# Side-chain swaps in a minibinder against a bacterial thioesterase

Target, a bacterial thioesterase: MNISRFCRRLGITVHAATVTKVVLSAPLVLNINHRETVFGGSASAVAILSAWTLLHLRLDATGLPHRLVIQENTMSYDKPITDDLRAVCMFDEETIWARFITILTRKRMARIHVTAILECDGDIVGRFAGSFVALVRQST

Starting minibinder: MFFSEAELARMERIVTQLERDVENGNDDAAAAAARLAQDISNAPRASGRPLTPEERRILDRANAVMMRVFEGFLDEVFRQRGLR

All structures and binding effects here are computed predictions, and none has been tested by experiment.

## 1. V77I

The predicted effect of V77I, in binder helix 3, is neutral, so the starting design remains the reference. Valine only grazes target V14, A17 and T53, while the longer isoleucine rests against V14 and T53. Binder E76 loses target I3, which may offset that gain.

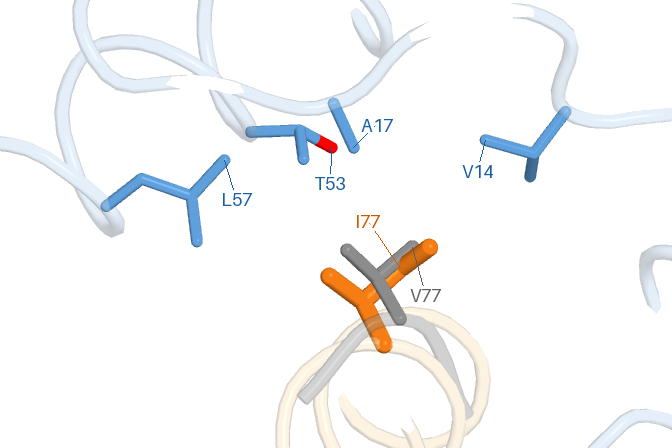
V77I near target V14, A17 and T53, with the old side chain gray, the new one orange and target residues blue. These views use one predicted model apiece and draw its polar contacts as dashes; the text goes by what most predictions agree on, which may be fewer bonds.

## 2. F73W/R81A

This helix 3 pair has a positive predicted effect and becomes the reference. Tryptophan keeps phenylalanine's nonpolar contacts with target C7, I12, V14, L24 and L49, and adds a hydrogen bond to T53. Alanine gives up arginine's hold on target A17 and L57, while binder R84 gains a salt bridge to target D60. The large ring with its polar NH plausibly suits this mostly greasy site, but neither swap is tested alone.

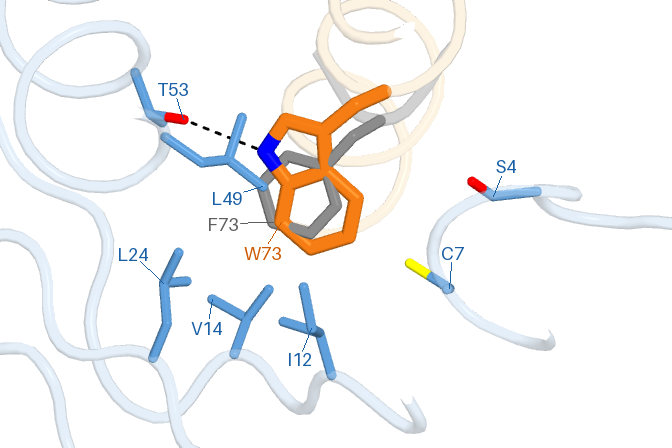
F73W among target C7, I12, V14, L24, L49 and T53.

## 3. A34Y/W73F/F78I

Together these swaps have a strongly negative predicted effect. In helix 2, tyrosine trades target A45 for I48. In helix 3, phenylalanine loses target V14, L24 and the T53 hydrogen bond, and isoleucine drops F78's packing against target H56, L57 and D60. Shrinking both aromatic side chains probably leaves too much surface uncovered.

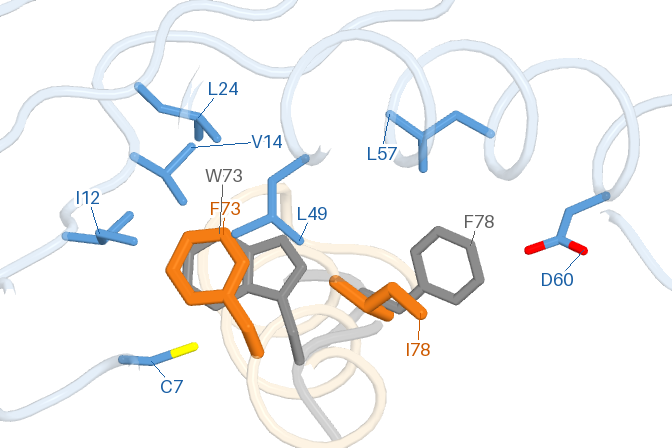
W73F and F78I with target C7, I12, L49, L57 and D60.

## 4. S41V/W73F

The predicted effect is strongly negative for S41V/W73F. Valine, in helix 2, has no hydroxyl to maintain serine's hydrogen bond to the backbone of target N73. The smaller ring at binder 73 again loses target V14, L24 and T53. Either change could be responsible.

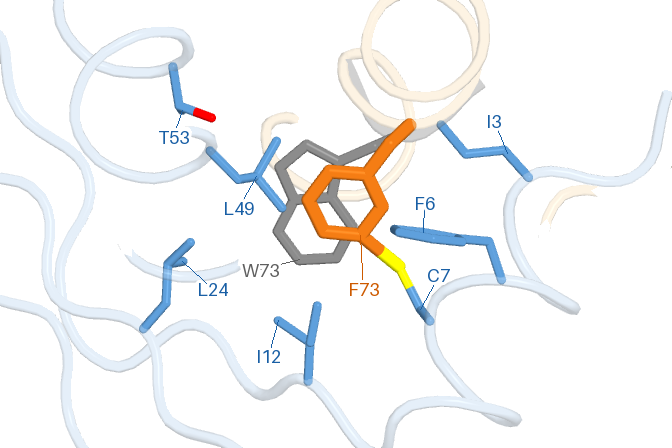
W73F beside target C7, I12, L24, L49 and T53.

## 5. A31F

On its own, A31F in helix 2 has a negative predicted effect. Alanine hardly reaches the target, whereas phenylalanine presses on target L10, S42 and A45. However, binder A30 loses target F6, binder A34 loses target S44, and binder S41 loses its hydrogen bond. In this setting, the ring seems to fit at the expense of the rest of its helix.

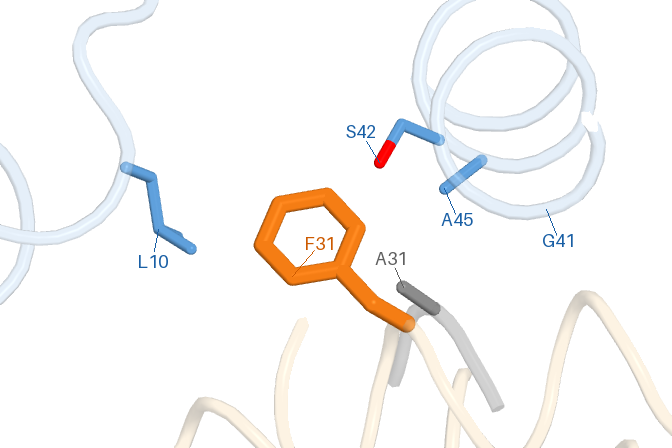
A31F facing target L10, G41, S42 and A45.

## 6. F70L/L74A/Q80M

This helix 3 candidate has a large negative predicted effect. F70 spans target F6, I48, L49 and W52, but leucine retains only L49. Alanine at 74 keeps target W52 and loses H56. Methionine at 80 sits closer against target V14 than glutamine does, apparently too little to repay the lost packing.

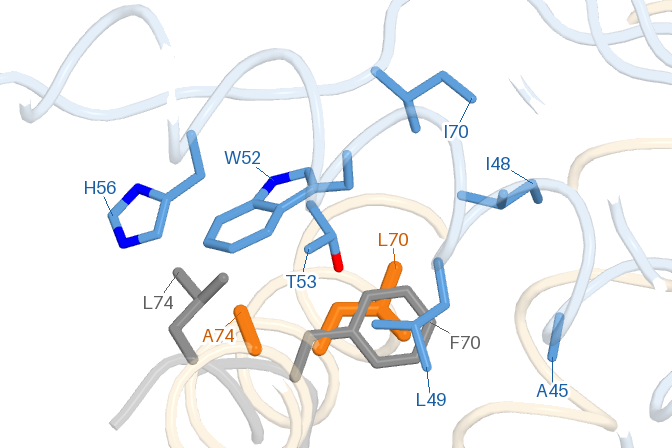
F70L and L74A opposite target I48, L49, W52 and H56.

## 7. R56T/V77A/L83A

With these swaps the predicted effect is strongly negative, and the model cannot place the binder reliably. In the reference, R56 in helix 3 forms a salt bridge with target E72 and a hydrogen bond to the backbone of target Q71, which short, uncharged threonine is unlikely to reproduce. The alanines trim V77, which lies against target T53, and loop residue L83, which brushes target L57. Their separate costs are unknown.

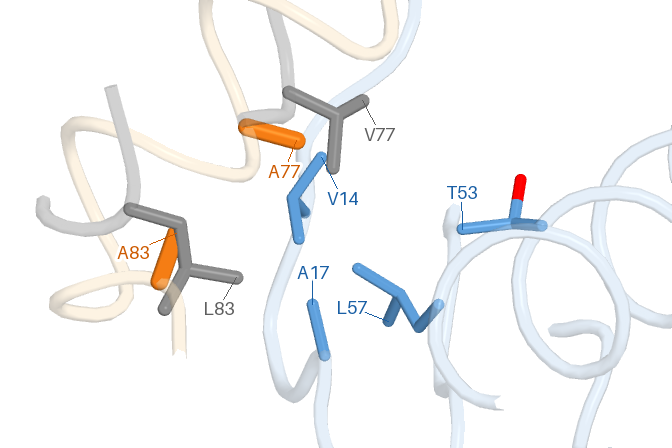
V77A and L83A near target V14, A17, T53 and L57.

## 8. S41V

Alone, S41V has a strongly negative predicted effect. The hydrogen bond to the backbone of target N73 disappears, as does the one between binder N63 and the backbone of target Q71. This reference seems to depend on polar attachments along that stretch. The valine could also account for the result of candidate 4 without any contribution from W73F.

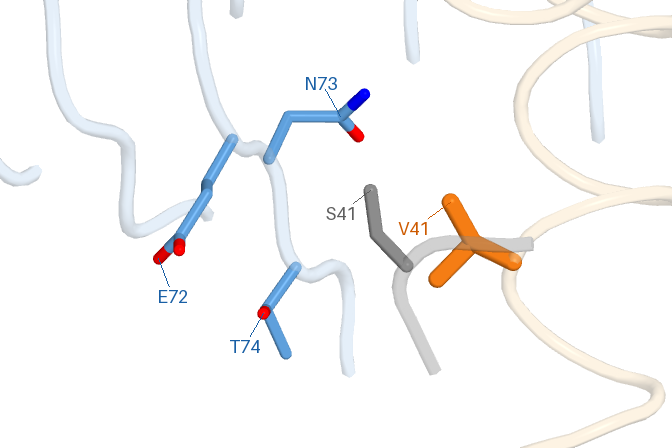
S41V alongside target E72, N73 and T74.

## 9. L74S

The predicted effect of L74S is positive, making it the new reference. Leucine lies against target W52 and H56, while serine stays against H56 and hydrogen-bonds to it. Elsewhere on helix 3, W73 reaches target W52, M67 reaches target F132, and E71 forms a salt bridge with target R67. A small polar side chain may both satisfy the histidine and let the helix settle differently.

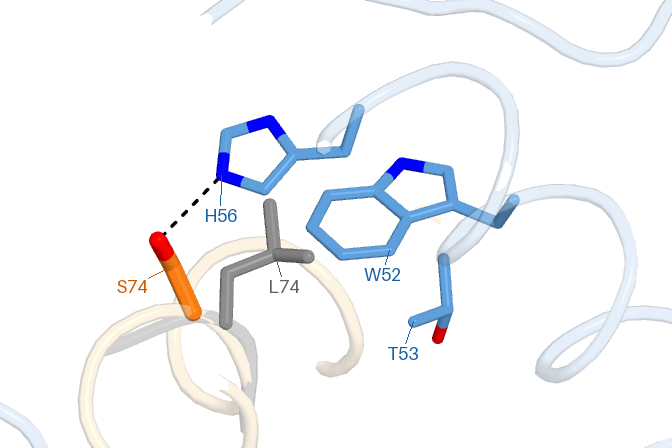
L74S next to target W52, T53 and H56.

## 10. S41V/E76D/V77I

A positive predicted effect makes this combination the reference. Binder S41 has by now lost its hydrogen bond and only skims target N73, as valine does, which may explain why the swap is now tolerated. In helix 3, glutamate 76 has no lasting partner, but the shorter aspartate contacts target F6. Isoleucine 77 meets F6 too, whereas valine meets target T53, and binder W73 gains target F6 and L10. The benefit may come from better coverage of this region, though no single swap can be credited.

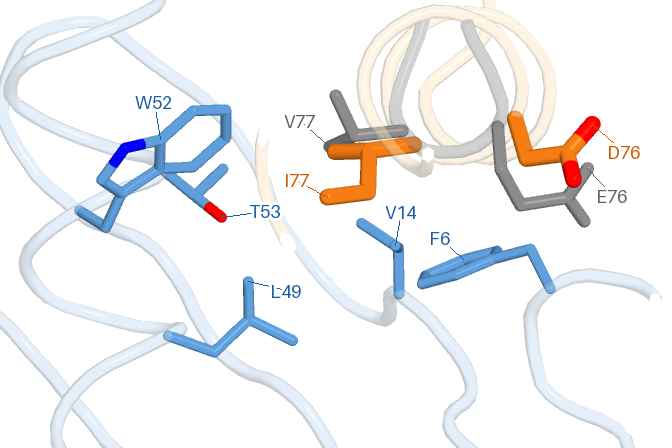
V77I and E76D with target F6, V14, L49 and T53.

## 11. A31F/Q38N

For this helix 2 pair the predicted effect is positive, and it is carried forward as the reference. Where alanine touches target S42, phenylalanine also reaches I12, L30 and A45. Asparagine gives up glutamine's contacts with target S44, M75 and Y77 and settles against G41. Binder D27 gains a salt bridge to target R5, and binder D76 hydrogen-bonds to the backbone of target C7 and R8. Since A31F is unfavorable in candidate 5, the shorter residue at 38 or the intervening swaps may be what accommodates the ring.

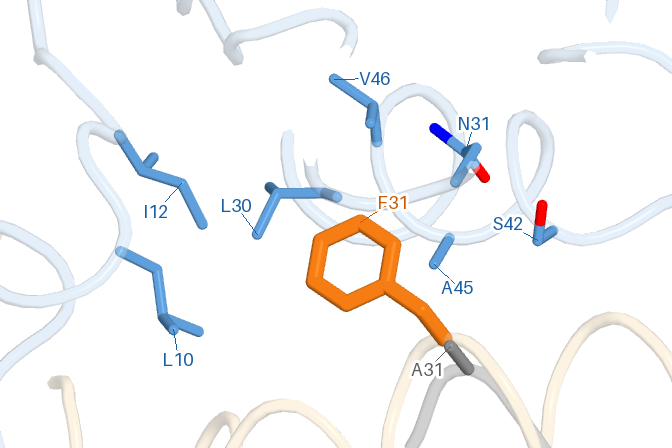
A31F among target I12, L30, S42 and A45.

## 12. A34K/D76A/F78M

The predicted effect is strongly negative, with no dependable bound structure. Alanine removes the carboxylate that lets binder D76 pair with target R8 and the backbone of C7 and R8. Lysine puts a long, charged chain where binder A34 meets target A45, and methionine replaces the ring lying across target H56, L57 and D60. Any of these could unsettle the complex.

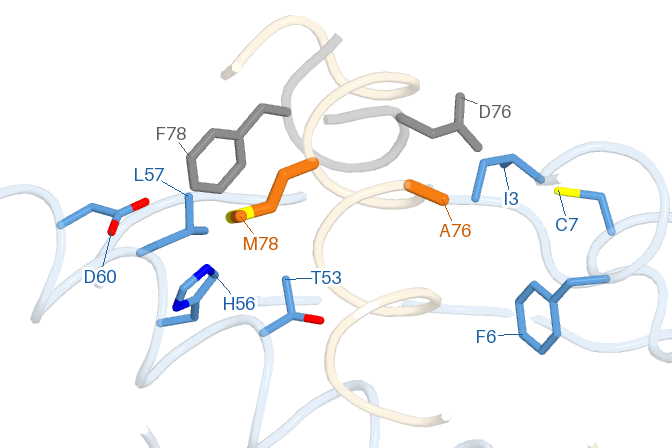
D76A and F78M near target F6, C7, H56, L57 and D60.

## 13. R68K

R68K, in helix 3, is neutral in its predicted effect, and the reference stands. Arginine makes only glancing contact with target R67, and lysine has no consistent partner. Exchanging one positive side chain for another at the edge of the interface appears to matter little.

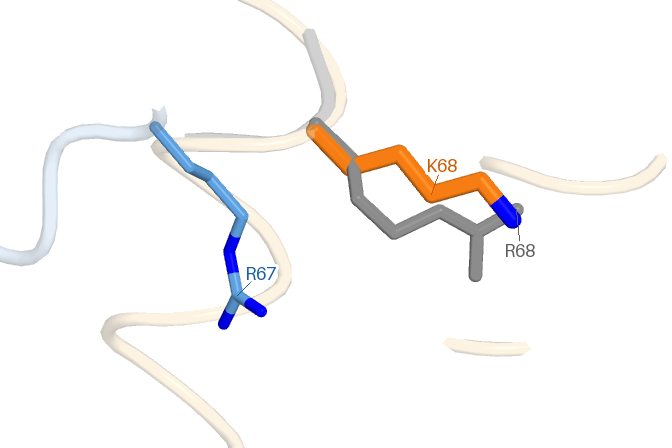
R68K near target R67.

## 14. F78W/R79L

These neighboring helix 3 swaps have a large negative predicted effect. Tryptophan keeps target H56 and L57 but loses D60, and neither residue at binder 79 holds the target. Binder S74 no longer packs against target H56, and contacts slip in helix 2. The bigger ring may seat the binder poorly, although an indirect cost from leucine is possible.

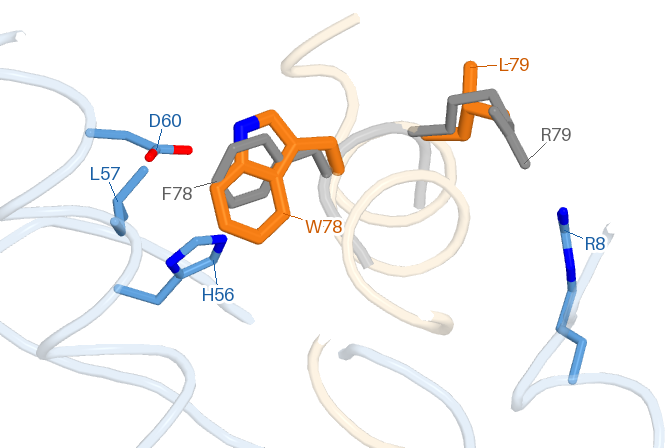
F78W and R79L with target R8, H56, L57 and D60.

## 15. A30I/N63F

Here the predicted effect is negative. Isoleucine in helix 2 remains only loosely in touch with the target, while phenylalanine in helix 3 keeps asparagine's contact with target I70 and adds N73. Binder F31 loses target I12 and A45, and the salt bridge from binder D27 moves from target R5 to R9. The added bulk may displace helix 2.

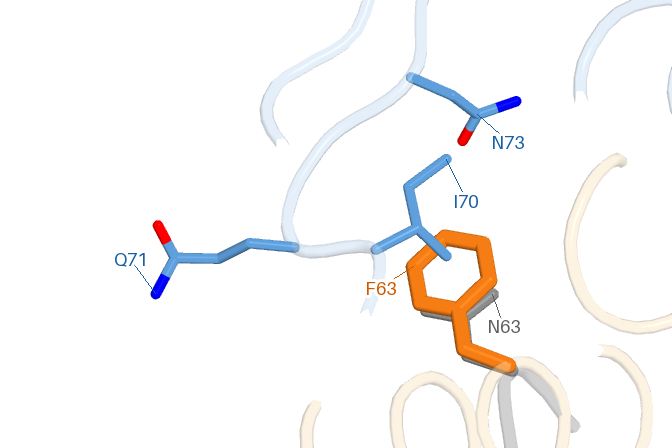
N63F beside target I70, Q71 and N73.

## 16. E71D

Shortening this helix 3 acid has a negative predicted effect. Glutamate forms a salt bridge with target R67, whereas aspartate merely brushes target W52. Binder D27, F31 and N38 also lose contacts. The charge is unchanged, so reach is the likely problem.

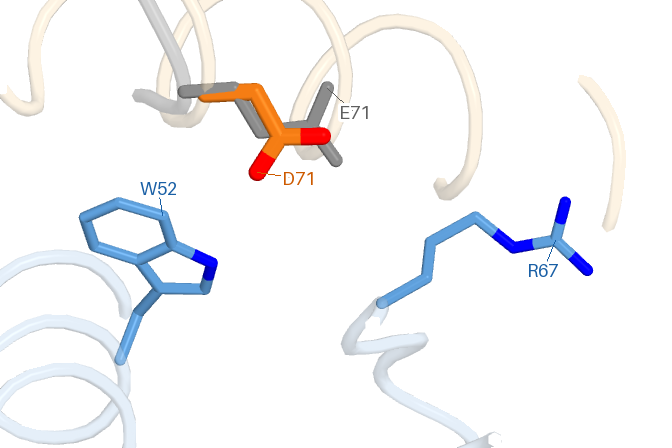
E71D with target W52 and R67.

## 17. D39M/E71R

The predicted effect of D39M/E71R is strongly negative, and the binder's placement becomes uncertain. D39, in helix 2, has no stable target contact to lose. Arginine at binder 71 replaces the partner of target R67 with a like charge. Repulsion is a plausible cause, though methionine may contribute.

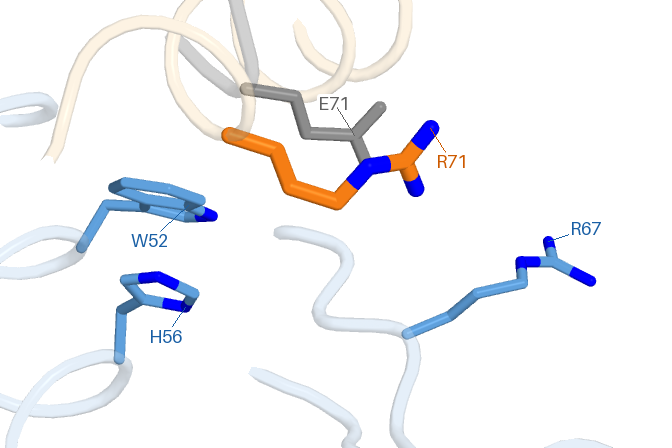
E71R near target W52, H56 and R67.

## 18. A34Q/F70Y/F78R

This candidate's predicted effect is strongly negative. The binder shifts on the target, with glutamine 34 leaving target A45 and hydrogen-bonding to N73. Tyrosine 70 trades target W52 for A45, and arginine 78 gains a salt bridge to target D60 but loses L57. Binder F31 also leaves target I12 and L30. The new polar bonds apparently do not make up for the disturbed nonpolar packing.

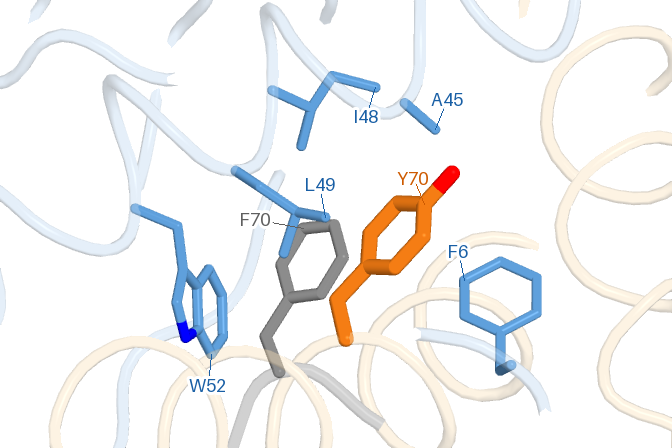
F70Y among target A45, I48, L49 and W52.

## Final design

The best design is candidate 11, which carries A31F/Q38N/S41V/F73W/L74S/E76D/V77I/R81A. Its predicted effect relative to the start is strongly positive, and its interface is modeled with confidence.

Final sequence: MFFSEAELARMERIVTQLERDVENGNDDAAFAAARLANDIVNAPRASGRPLTPEERRILDRANAVMMRVFEGWSDDIFRQAGLR

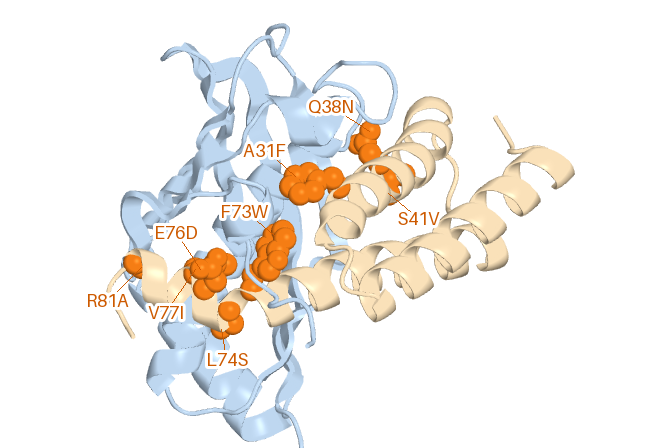
The final complex, with the target pale blue, the binder pale orange and side chains that differ from the start as orange spheres.

## What this target wants from a binder

The predictions favor a nonpolar core supplied mainly by binder helix 3. F70 covers target I48, L49 and W52, flanked by binder M66 and M67. W73 lies against target F6, C7, L10, I12 and L49, and F78 spans target H56, L57 and D60. Every candidate replacing these aromatics fares much worse, although each includes other swaps. Helix 2 adds F31 against target I12, L30 and A45, favored in the later background alongside N38.

Around that core, the models favor polar side chains of suitable length: serine at binder 74 for target H56, and glutamate at binder 71 for target R67. These preferences have the clearest support, since each rests on a single swap. Binder D76 pairs with target R8 and the nearby backbone, binder D27 with target R5, and binder R84 with target D60.

The predictions argue against shortening E71 and, less directly, against reversing its charge, stripping the acid from 76 or enlarging A34. They also disfavor removing a hydroxyl while it bonds to the target backbone. As S41V and A31F show, a swap's predicted value depends on how the rest of the binder sits, so the contacts lost elsewhere deserve as much attention as those gained locally.